A tryptophan, flanked in sequence by tyrosines and charged residues, marked the largely helical site examined here on the target, a DUF3848 domain-containing protein from Aneurinibacillus.

Target sequence: MNKEQIRGFLDKARHAIFLGEELKEGTKPKTQEEYLELYETRVERDPLRETALLKEAITPLLSLYKEKWRYDNRAAELMTGNSLPEPEDEEGWLLEVYDEIMNTDTEEEWEYFVARFTS

Starting nanobody (VHH) sequence: EVQLLESGGGLVQPGGSLRLSCAASGFFFHLYEMSWVRQAPGKGPEWVSGISSFLSYSYYAASVKGRFTISRDNSKNTLYLQMNSLRAEDTAVYYCARVWVEDDEVVFDPRGQGTLVTVSS

A model of the two together, with the target as the first chain:
Amino acid sequence: MNKEQIRGFLDKARHAIFLGEELKEGTKPKTQEEYLELYETRVERDPLRETALLKEAITPLLSLYKEKWRYDNRAAELMTGNSLPEPEDEEGWLLEVYDEIMNTDTEEEWEYFVARFTS
Amino acid sequence: EVQLLESGGGLVQPGGSLRLSCAASGFFFHLYEMSWVRQAPGKGPEWVSGISSFLSYSYYAASVKGRFTISRDNSKNTLYLQMNSLRAEDTAVYYCARVWVEDDEVVFDPRGQGTLVTVSS
Repeated sequence: MNKEQIRGFLDKARHAIFLGEELKEGTKPKTQEEYLELYETRVERDPLRETALLKEAITPLLSLYKEKWRYDNRAAELMTGNSLPEPEDEEGWLLEVYDEIMNTDTEEEWEYFVARFTS
Repeated sequence: EVQLLESGGGLVQPGGSLRLSCAASGFFFHLYEMSWVRQAPGKGPEWVSGISSFLSYSYYAASVKGRFTISRDNSKNTLYLQMNSLRAEDTAVYYCARVWVEDDEVVFDPRGQGTLVTVSS
């Protein structure tokens, strides 16, 4: 999977989370700040559809996400001699991805998040 | 510029409690594993506690497990250390640090001046 494909999936995930829609050409907000503004003013919500869109967008990246998570948490294993607990299932991993994306405040921060996967 | 600003230290009697804070700026706090490290007078640095970037899993040195609690608030870019049942040997300057692994070695990146905790009768 190349850098452009990874970004494409992350862009779809962001769009699903903040707008609850499938990402289409020509309608994409340009910055994380714009996504946040649209999210805050958005009235119609469909949690089941939003979850399905997020799952579709992130499932191709989930193995890579788990690898990066395990690498980032290697310090805990080295310091304690114990493995860290992981989410029990795929839904748990999707929730963690959701939380990381929701905690992104600026486009610079978004680009740093994307770089974790494309570098 | 990466900044870490520790606060909350002070003078306390044995058995007492303190809560330390670390205000972070200049980096994406929620993406970093963080730790507390302490340095007692005339001694080298000692790792105290860590908290992961993902799931906020916390872990502790044996000497403080059960007495100290590390936590983080990613919305406020702040790391905390709740210290209970304090002992004289906990007297030290406490630093917060970013944490990562290079070549299977843990690297600590403290940037602040620390906050002094003195436990004395």

All structures and binding effects were model predictions, and experiments might show something different. Numbering ran sequentially along each chain, not by an antibody scheme, and residues belong to the nanobody unless marked as the target's. Each candidate was built on the template, the best design up to that point, beginning with the starting sequence.

## Candidate 1: L55S

Scoring L55S suggested poorer binding to the target. The mutation traded a hydrophobic CDR2 side chain for a small polar one. Neither the starting design nor this variant could be placed reliably on the target, so no contact explained the decline, and L55 stayed.

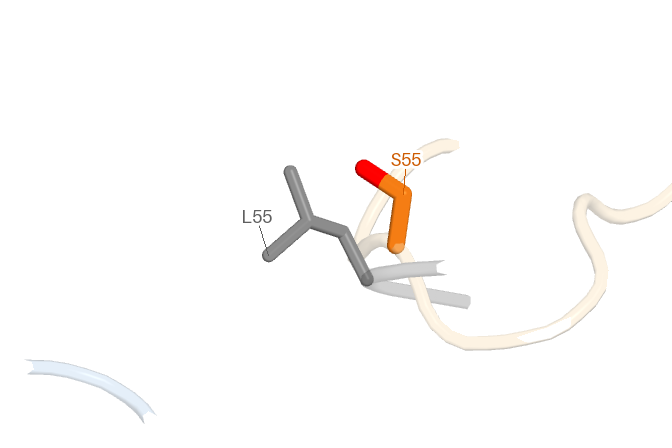
L55S, with the old binder laid onto the new pose, the old side chain gray and the new one orange; target residues, blue in close-ups, were too distant to draw here. These views use one predicted model apiece and draw its polar contacts as dashes; the text goes by what most predictions agree on, which may be fewer bonds.

## Candidate 2: L55T and Y59N

Predicted binding by the L55T, Y59N variant trailed that of the template. Both mutations made CDR2 smaller and more polar, possibly removing surface that could be buried. The binding geometry remained uncertain and the two effects could not be separated. Neither mutation was kept.

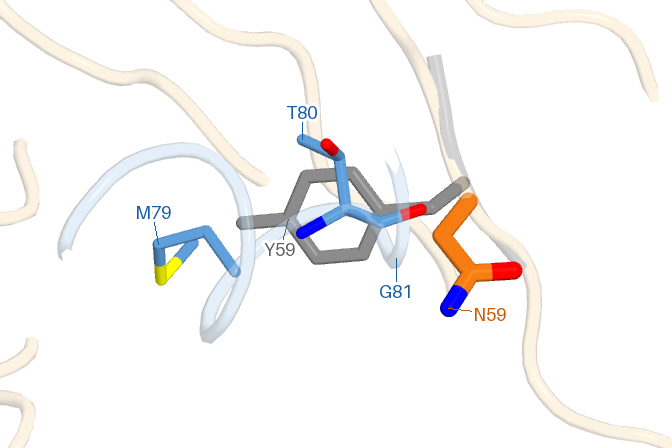
Y59N beside target M79, T80 and G81, with the old binder laid onto the new pose.

## Candidate 3: F54I and F108Y

Judged against the template, F54I with F108Y conferred diminished binding in the model. The first replaced a CDR2 ring with a branched aliphatic chain, and the second added a hydroxyl to a CDR3 ring. No dependable structure showed which mattered, and both were dropped.

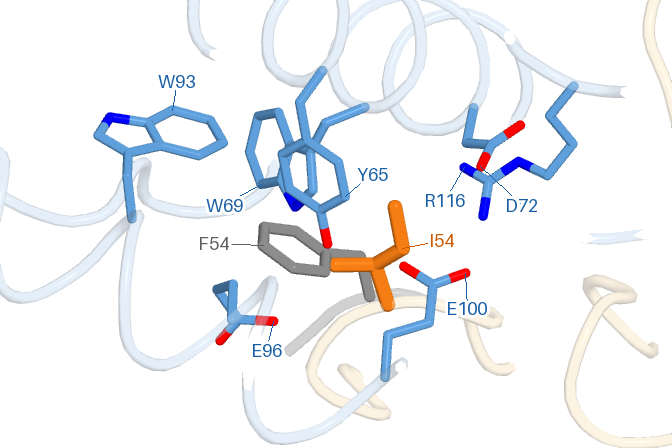
F54I among target Y65, W69, W93, E96 and E100.

## Candidate 4: S52W

With S52W applied, binding was predicted to be reduced. A bulky indole in place of a small CDR2 serine may have crowded the loop or its approach to the target, but the complex was too poorly defined to tell. The starting design remained the template.

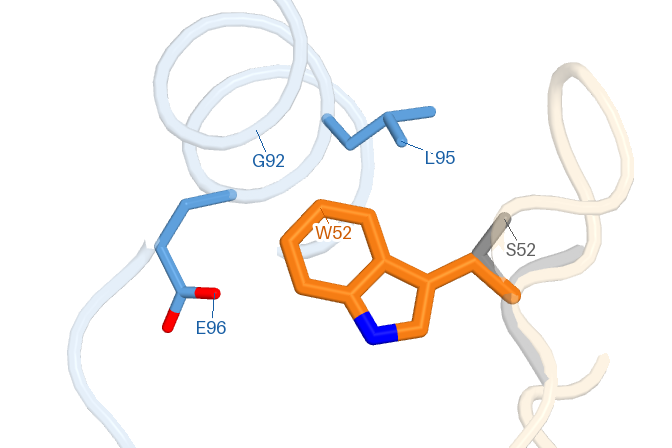
S52W near target G92, L95 and E96, with the old binder laid onto the new pose.

## Candidate 5: F54M

The F54M variant was expected to bind more tightly than the template. The nanobody now took up a credible position, with M54 of CDR2 resting against target Y65, W69, E96 and E100. Methionine is flexible and unbranched, so it plausibly fitted among these rings and glutamate side chains better than a rigid phenylalanine. That reading was also compatible with the branched isoleucine of candidate 3, though it was never tested alone. F54M was carried forward.

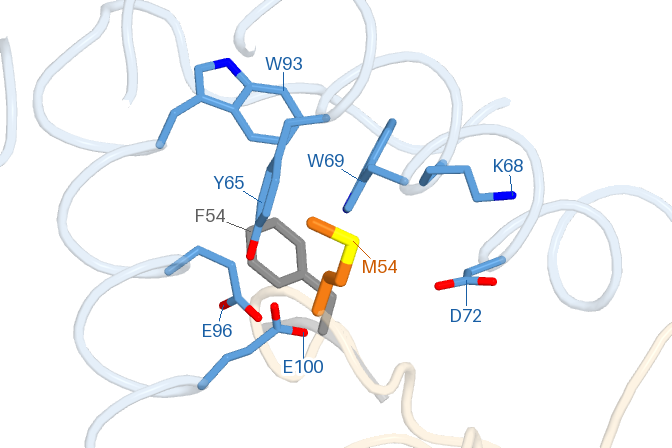
F54M surrounded by target Y65, K68, W69, W93, E96 and E100.

## Candidate 6: D104W

Evaluation of D104W pointed to poorer predicted binding. In the template, D104 of CDR3 formed a salt bridge with target R74. Tryptophan could not supply that charge, and the variant had no well-defined placement. The ion pair appeared to be worth more than added hydrophobic bulk, and D104 stayed.

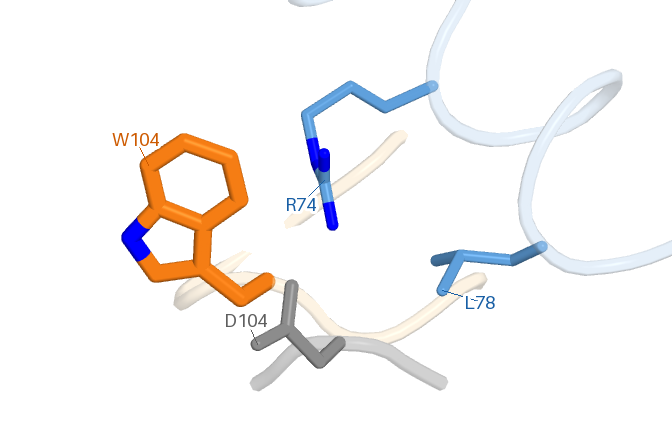
D104W next to target R74 and L78.

## Candidate 7: L31E

Modelled binding by the L31E variant fell behind that of the template. L31 of CDR1 had lain against target Y112, F113 and R116, whereas glutamate kept only the contact with target Y112. It gained no salt bridge to the arginine, which suggested that this aromatic patch preferred a nonpolar partner. Leucine was retained.

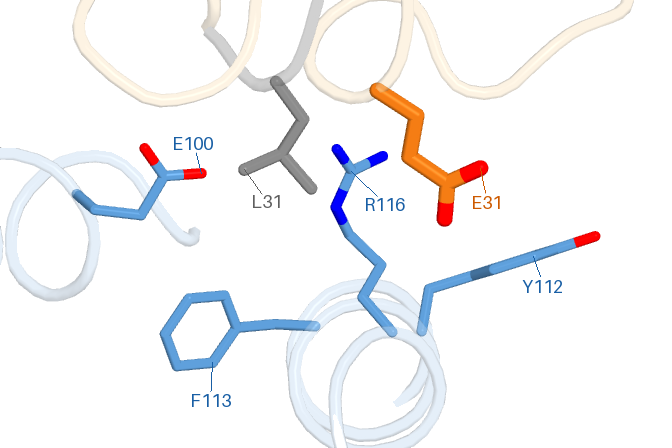
L31E with target E100, Y112, F113 and R116.

## Candidate 8: V101D

Relative to the template, V101D gave greatly diminished computed binding. V101 of CDR3 had nestled against target R74, A75 and L78, and with aspartate the model no longer settled on a binding mode. Burying a carboxylate beside alanine and leucine probably cost more than the nearby arginine could repay. The mutation was discarded.

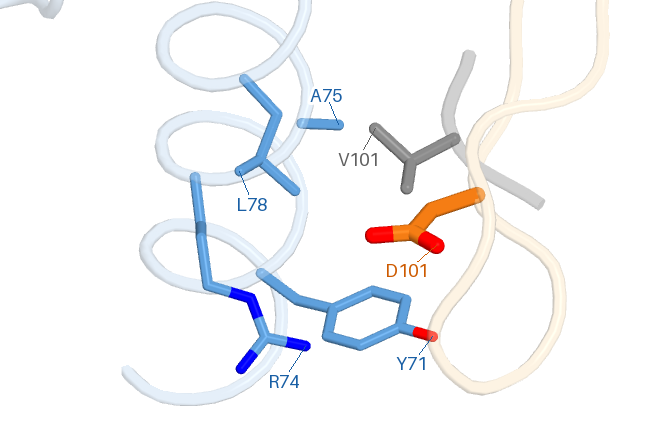
V101D facing target Y71, R74, A75 and L78.

## Candidate 9: E33D and Y57V

With E33D and Y57V applied, predicted binding was sharply reduced. E33 of CDR1 had only grazed target D72, N73 and A75, while Y57 of CDR2 had covered the target's loop residues L84 and P85. The variant's orientation was unresolved. Valine may have been too short to reach that loop, but the shortened acid could also have contributed, and neither was adopted.

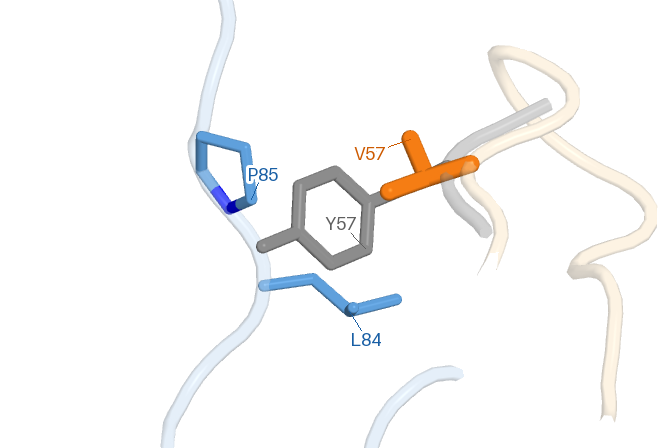
Y57V beside target L84 and P85.

## Candidate 10: H30R and L55E

The H30R, L55E variant was expected to bind far less tightly than the template. H30 of CDR1 had touched target N103 and hydrogen-bonded to target E109. L55 had sat against target W69, P87 and E96, with a backbone hydrogen bond to that glutamate. No reliable complex emerged after the mutations. An acid at position 55 might have been repelled by target E96, although the pair did not isolate that effect. Both were rejected.

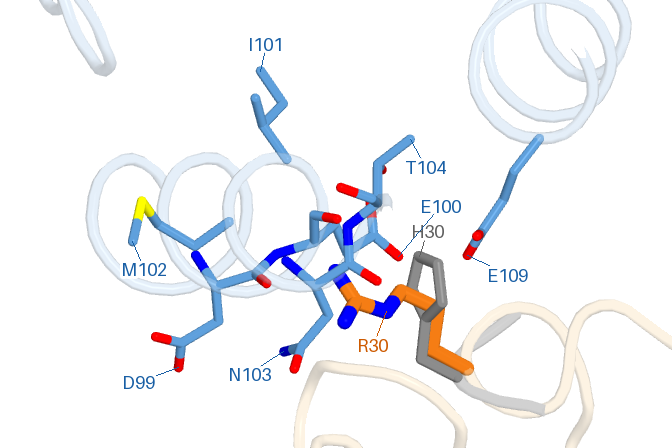
H30R near target E100, N103, T104 and E109, with the variant laid onto the earlier design's pose.

## Candidate 11: F28H and E33Y

Scoring F28H with E33Y suggested much poorer binding. F28 of CDR1 had leaned on target E108, E109 and Y112, while E33 made only glancing contact. The variant could not be positioned with confidence. A more polar ring at 28, too much bulk at 33, or both could have been responsible, and the template stood.

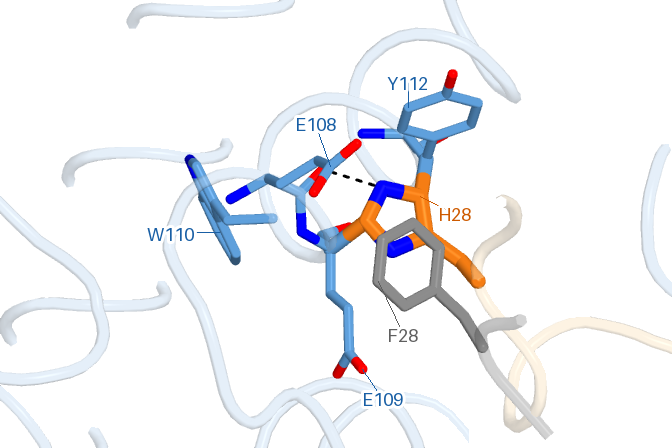
F28H with target E108, E109, W110 and Y112.

## Candidate 12: H30R

Computed binding by the H30R variant trailed far behind that of the template. The arrangement in which histidine met target N103 and E109 gave way to an uncertain one. Arginine could in principle pair with glutamate, so its length or shape was a likelier problem than its charge. H30R alone thus sufficed for a large loss, leaving the part played by L55E in candidate 10 unknown. H30 stayed.

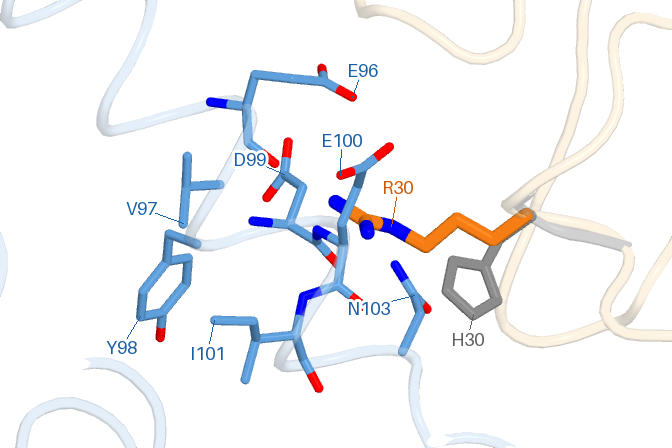
H30R near target E96, D99, E100 and N103, with the variant laid onto the earlier design's pose.

## Candidate 13: H30T

Judged against the template, H30T conferred much weaker predicted binding, and it too left the complex ill defined. Threonine can form hydrogen bonds but may not have reached target E109. Since a longer and a shorter polar residue had both fared badly, histidine's compact ring seemed to suit the spacing in this template, and it was kept.

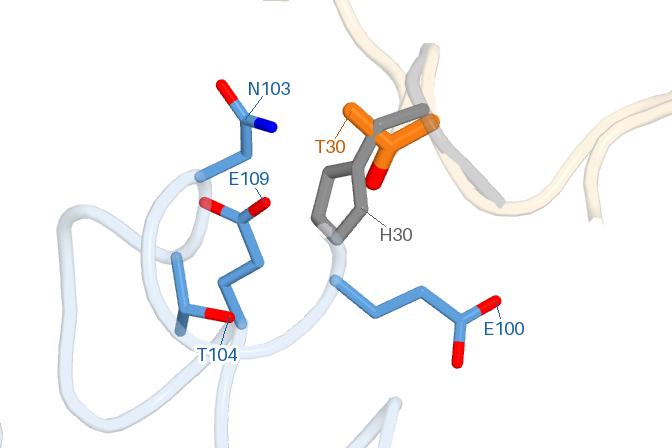
H30T near target E100, N103, T104 and E109, with the variant laid onto the earlier design's pose.

## Candidate 14: L55M and Y59T

With L55M and Y59T in place, modelled binding dropped steeply. Y59 had rested on target A76 and T80, and L55 on target W69, P87 and E96, but the variant found no trustworthy fit. Methionine preserved hydrophobic character, making loss of the tyrosine ring the more drastic chemical change, though not a proven cause. Neither mutation went forward.

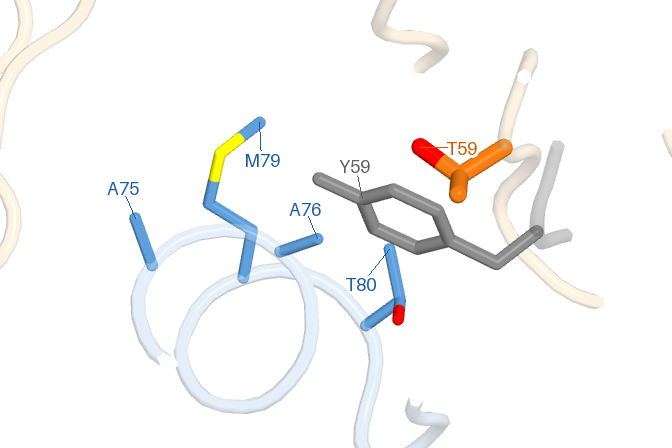
Y59T facing target A75, A76, M79 and T80.

## Candidate 15: E33P and L55R

The E33P, L55R variant was predicted to bind much less tightly than the template. Proline removed a backbone NH and constrained CDR1 where E33 had skimmed the target. Arginine put a long, charged chain where leucine had met target W69 and P87. Either might have unsettled the complex, whose geometry became unclear, and both were set aside.

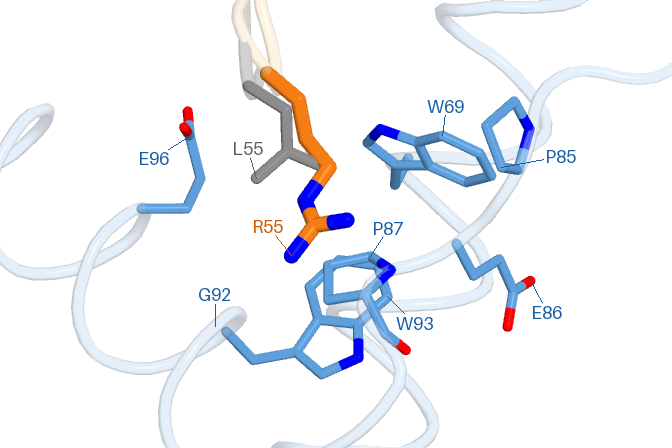
L55R near target W69, P87, W93 and E96, with the variant laid onto the earlier design's pose.

## Candidate 16: S53K and Y59L

Calculations on S53K with Y59L suggested far poorer binding. S53 of CDR2 had lightly brushed target D72, E96 and R116, and lysine may have lacked room there despite the nearby acids. Leucine removed the ring that lay on target A76 and T80. Without a credible structure for the variant, the cause stayed open. The template was unchanged.

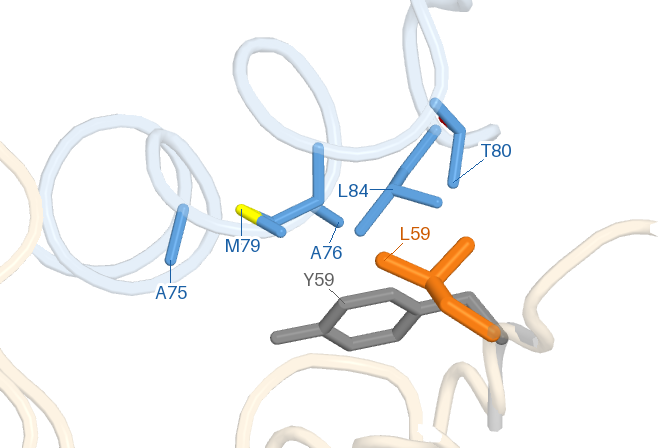
Y59L near target A76, M79, T80 and L84, with the variant laid onto the earlier design's pose.

## Candidate 17: E33V and W100D

Predicted binding by the E33V, W100D variant far surpassed that of the template. Where E33 had made marginal contact, V33 fitted against target Y71, D72 and A75 and formed a backbone hydrogen bond to target Y71. W100 of CDR3 had lacked a steady partner, whereas D100 formed a salt bridge with target R116.

Elsewhere, Y32 gained contact with target R116, Y59 reached target M79, and V99 made a backbone hydrogen bond to target Y71. In exchange, L55 lost contact with target W69, V101 with target R74, and V106 with target A75. Removing an acid near target D72 and adding one near target R116 plausibly improved the charge match, but neither mutation could be credited alone. Both joined F54M in the template.

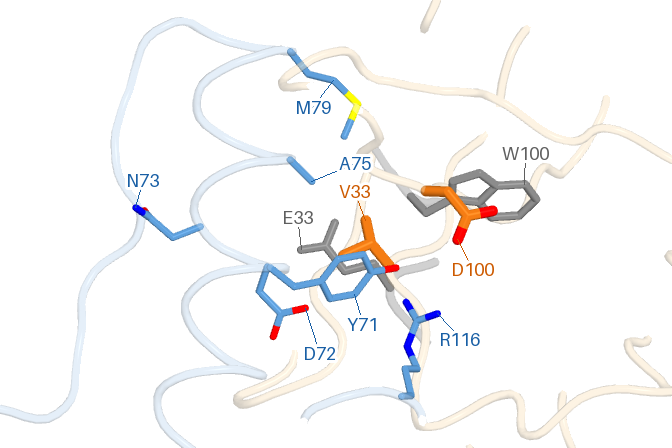
E33V and W100D with target Y71, D72, N73, A75, M79 and R116.

## Candidate 18: F28K

Compared with the new template, F28K conferred greatly diminished binding in the model. Phenylalanine had lain across target E108, E109 and Y112, but lysine merely brushed target S119, and the nanobody shifted. H30 lost its hydrogen bond to target E109, and L31 left target Y112 and F113.

S53 gained a backbone hydrogen bond to target R116, M54 met target D72, and the nanobody's N74 met target Y112, evidently without compensating. The patch seemed to need a ring's packing surface more than a positive charge for its glutamates. F28 stayed.

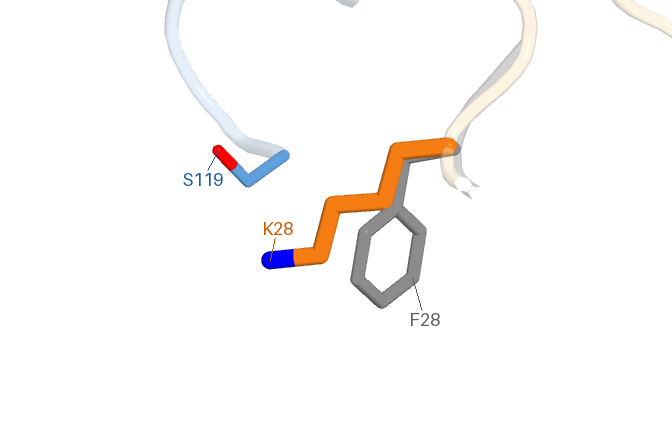
F28K and target S119, with the old binder laid onto the new pose.

## Candidate 19: V106T

With V106T applied, binding was predicted to be enhanced. V106 of CDR3 had contacted target L78 and M79, while T106 kept only the leucine contact, so the contacts did not explain the gain. Threonine has nearly the shape of valine, and its hydroxyl may have suited a partly exposed position. The mutation was kept.

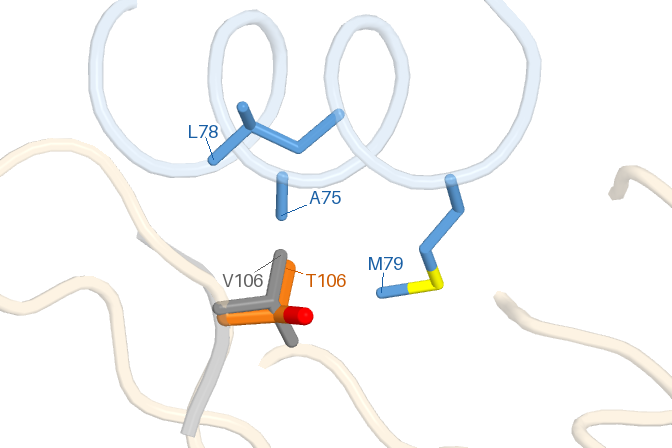
V106T beside target A75, L78 and M79.

## The final design and what the target favored

Candidate 19 was the best design overall, carrying E33V, F54M, W100D and V106T. Its predicted binding was far better than that of the start, and its interface was modelled with moderate confidence.

Final sequence: EVQLLESGGGLVQPGGSLRLSCAASGFFFHLYVMSWVRQAPGKGPEWVSGISSMLSYSYYAASVKGRFTISRDNSKNTLYLQMNSLRAEDTAVYYCARVDVEDDETVFDPRGQGTLVTVSS

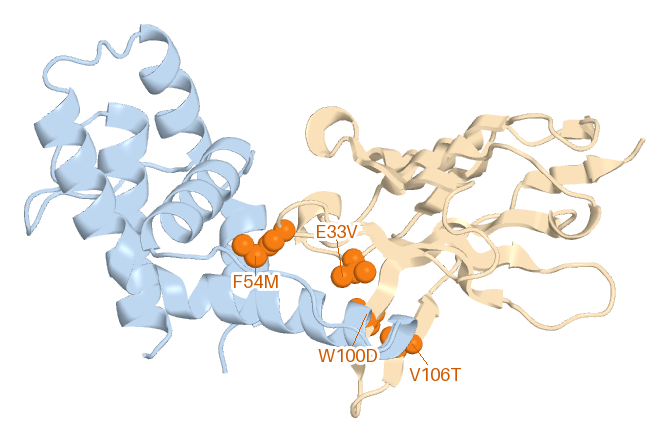
The whole final complex, with the target pale blue, the binder pale orange and the side chains that differ from the start as orange spheres.

In CDR1, the predictions favored an aromatic F28 and a nonpolar L31 against the target helix bearing Y112, to which Y32 hydrogen-bonded. They also favored a compact V33 beside target Y71 and D72, introduced together with an acidic D100 in CDR3.

In CDR2, they favored a flexible M54, which finally lay against target K68, W69, W93 and E96. Small serines at 52 and 53 met target D72. Y57 covered target L84 and P85, while Y59 and framework W47 shared target M79 and T80, although the tyrosines were only ever mutated alongside other positions.

In CDR3, the preferred residues were a nonpolar V101 on target Y71 and A75, an acidic D104 opposite target R74, and a small T106 on target L78, with V99 and F108 against target M79. H30, L55 and D100 were not among the final interface contacts, so the case for keeping them rested on earlier templates.

Overall, the predictions favored preserving hydrophobic packing and offering acids to the target's arginines where no such packing was sacrificed. They disfavored replacing H30 or D104, putting a bulky ring at 52, and introducing the charges tried at 28, 31 and 101, even with an opposite charge close by on the target.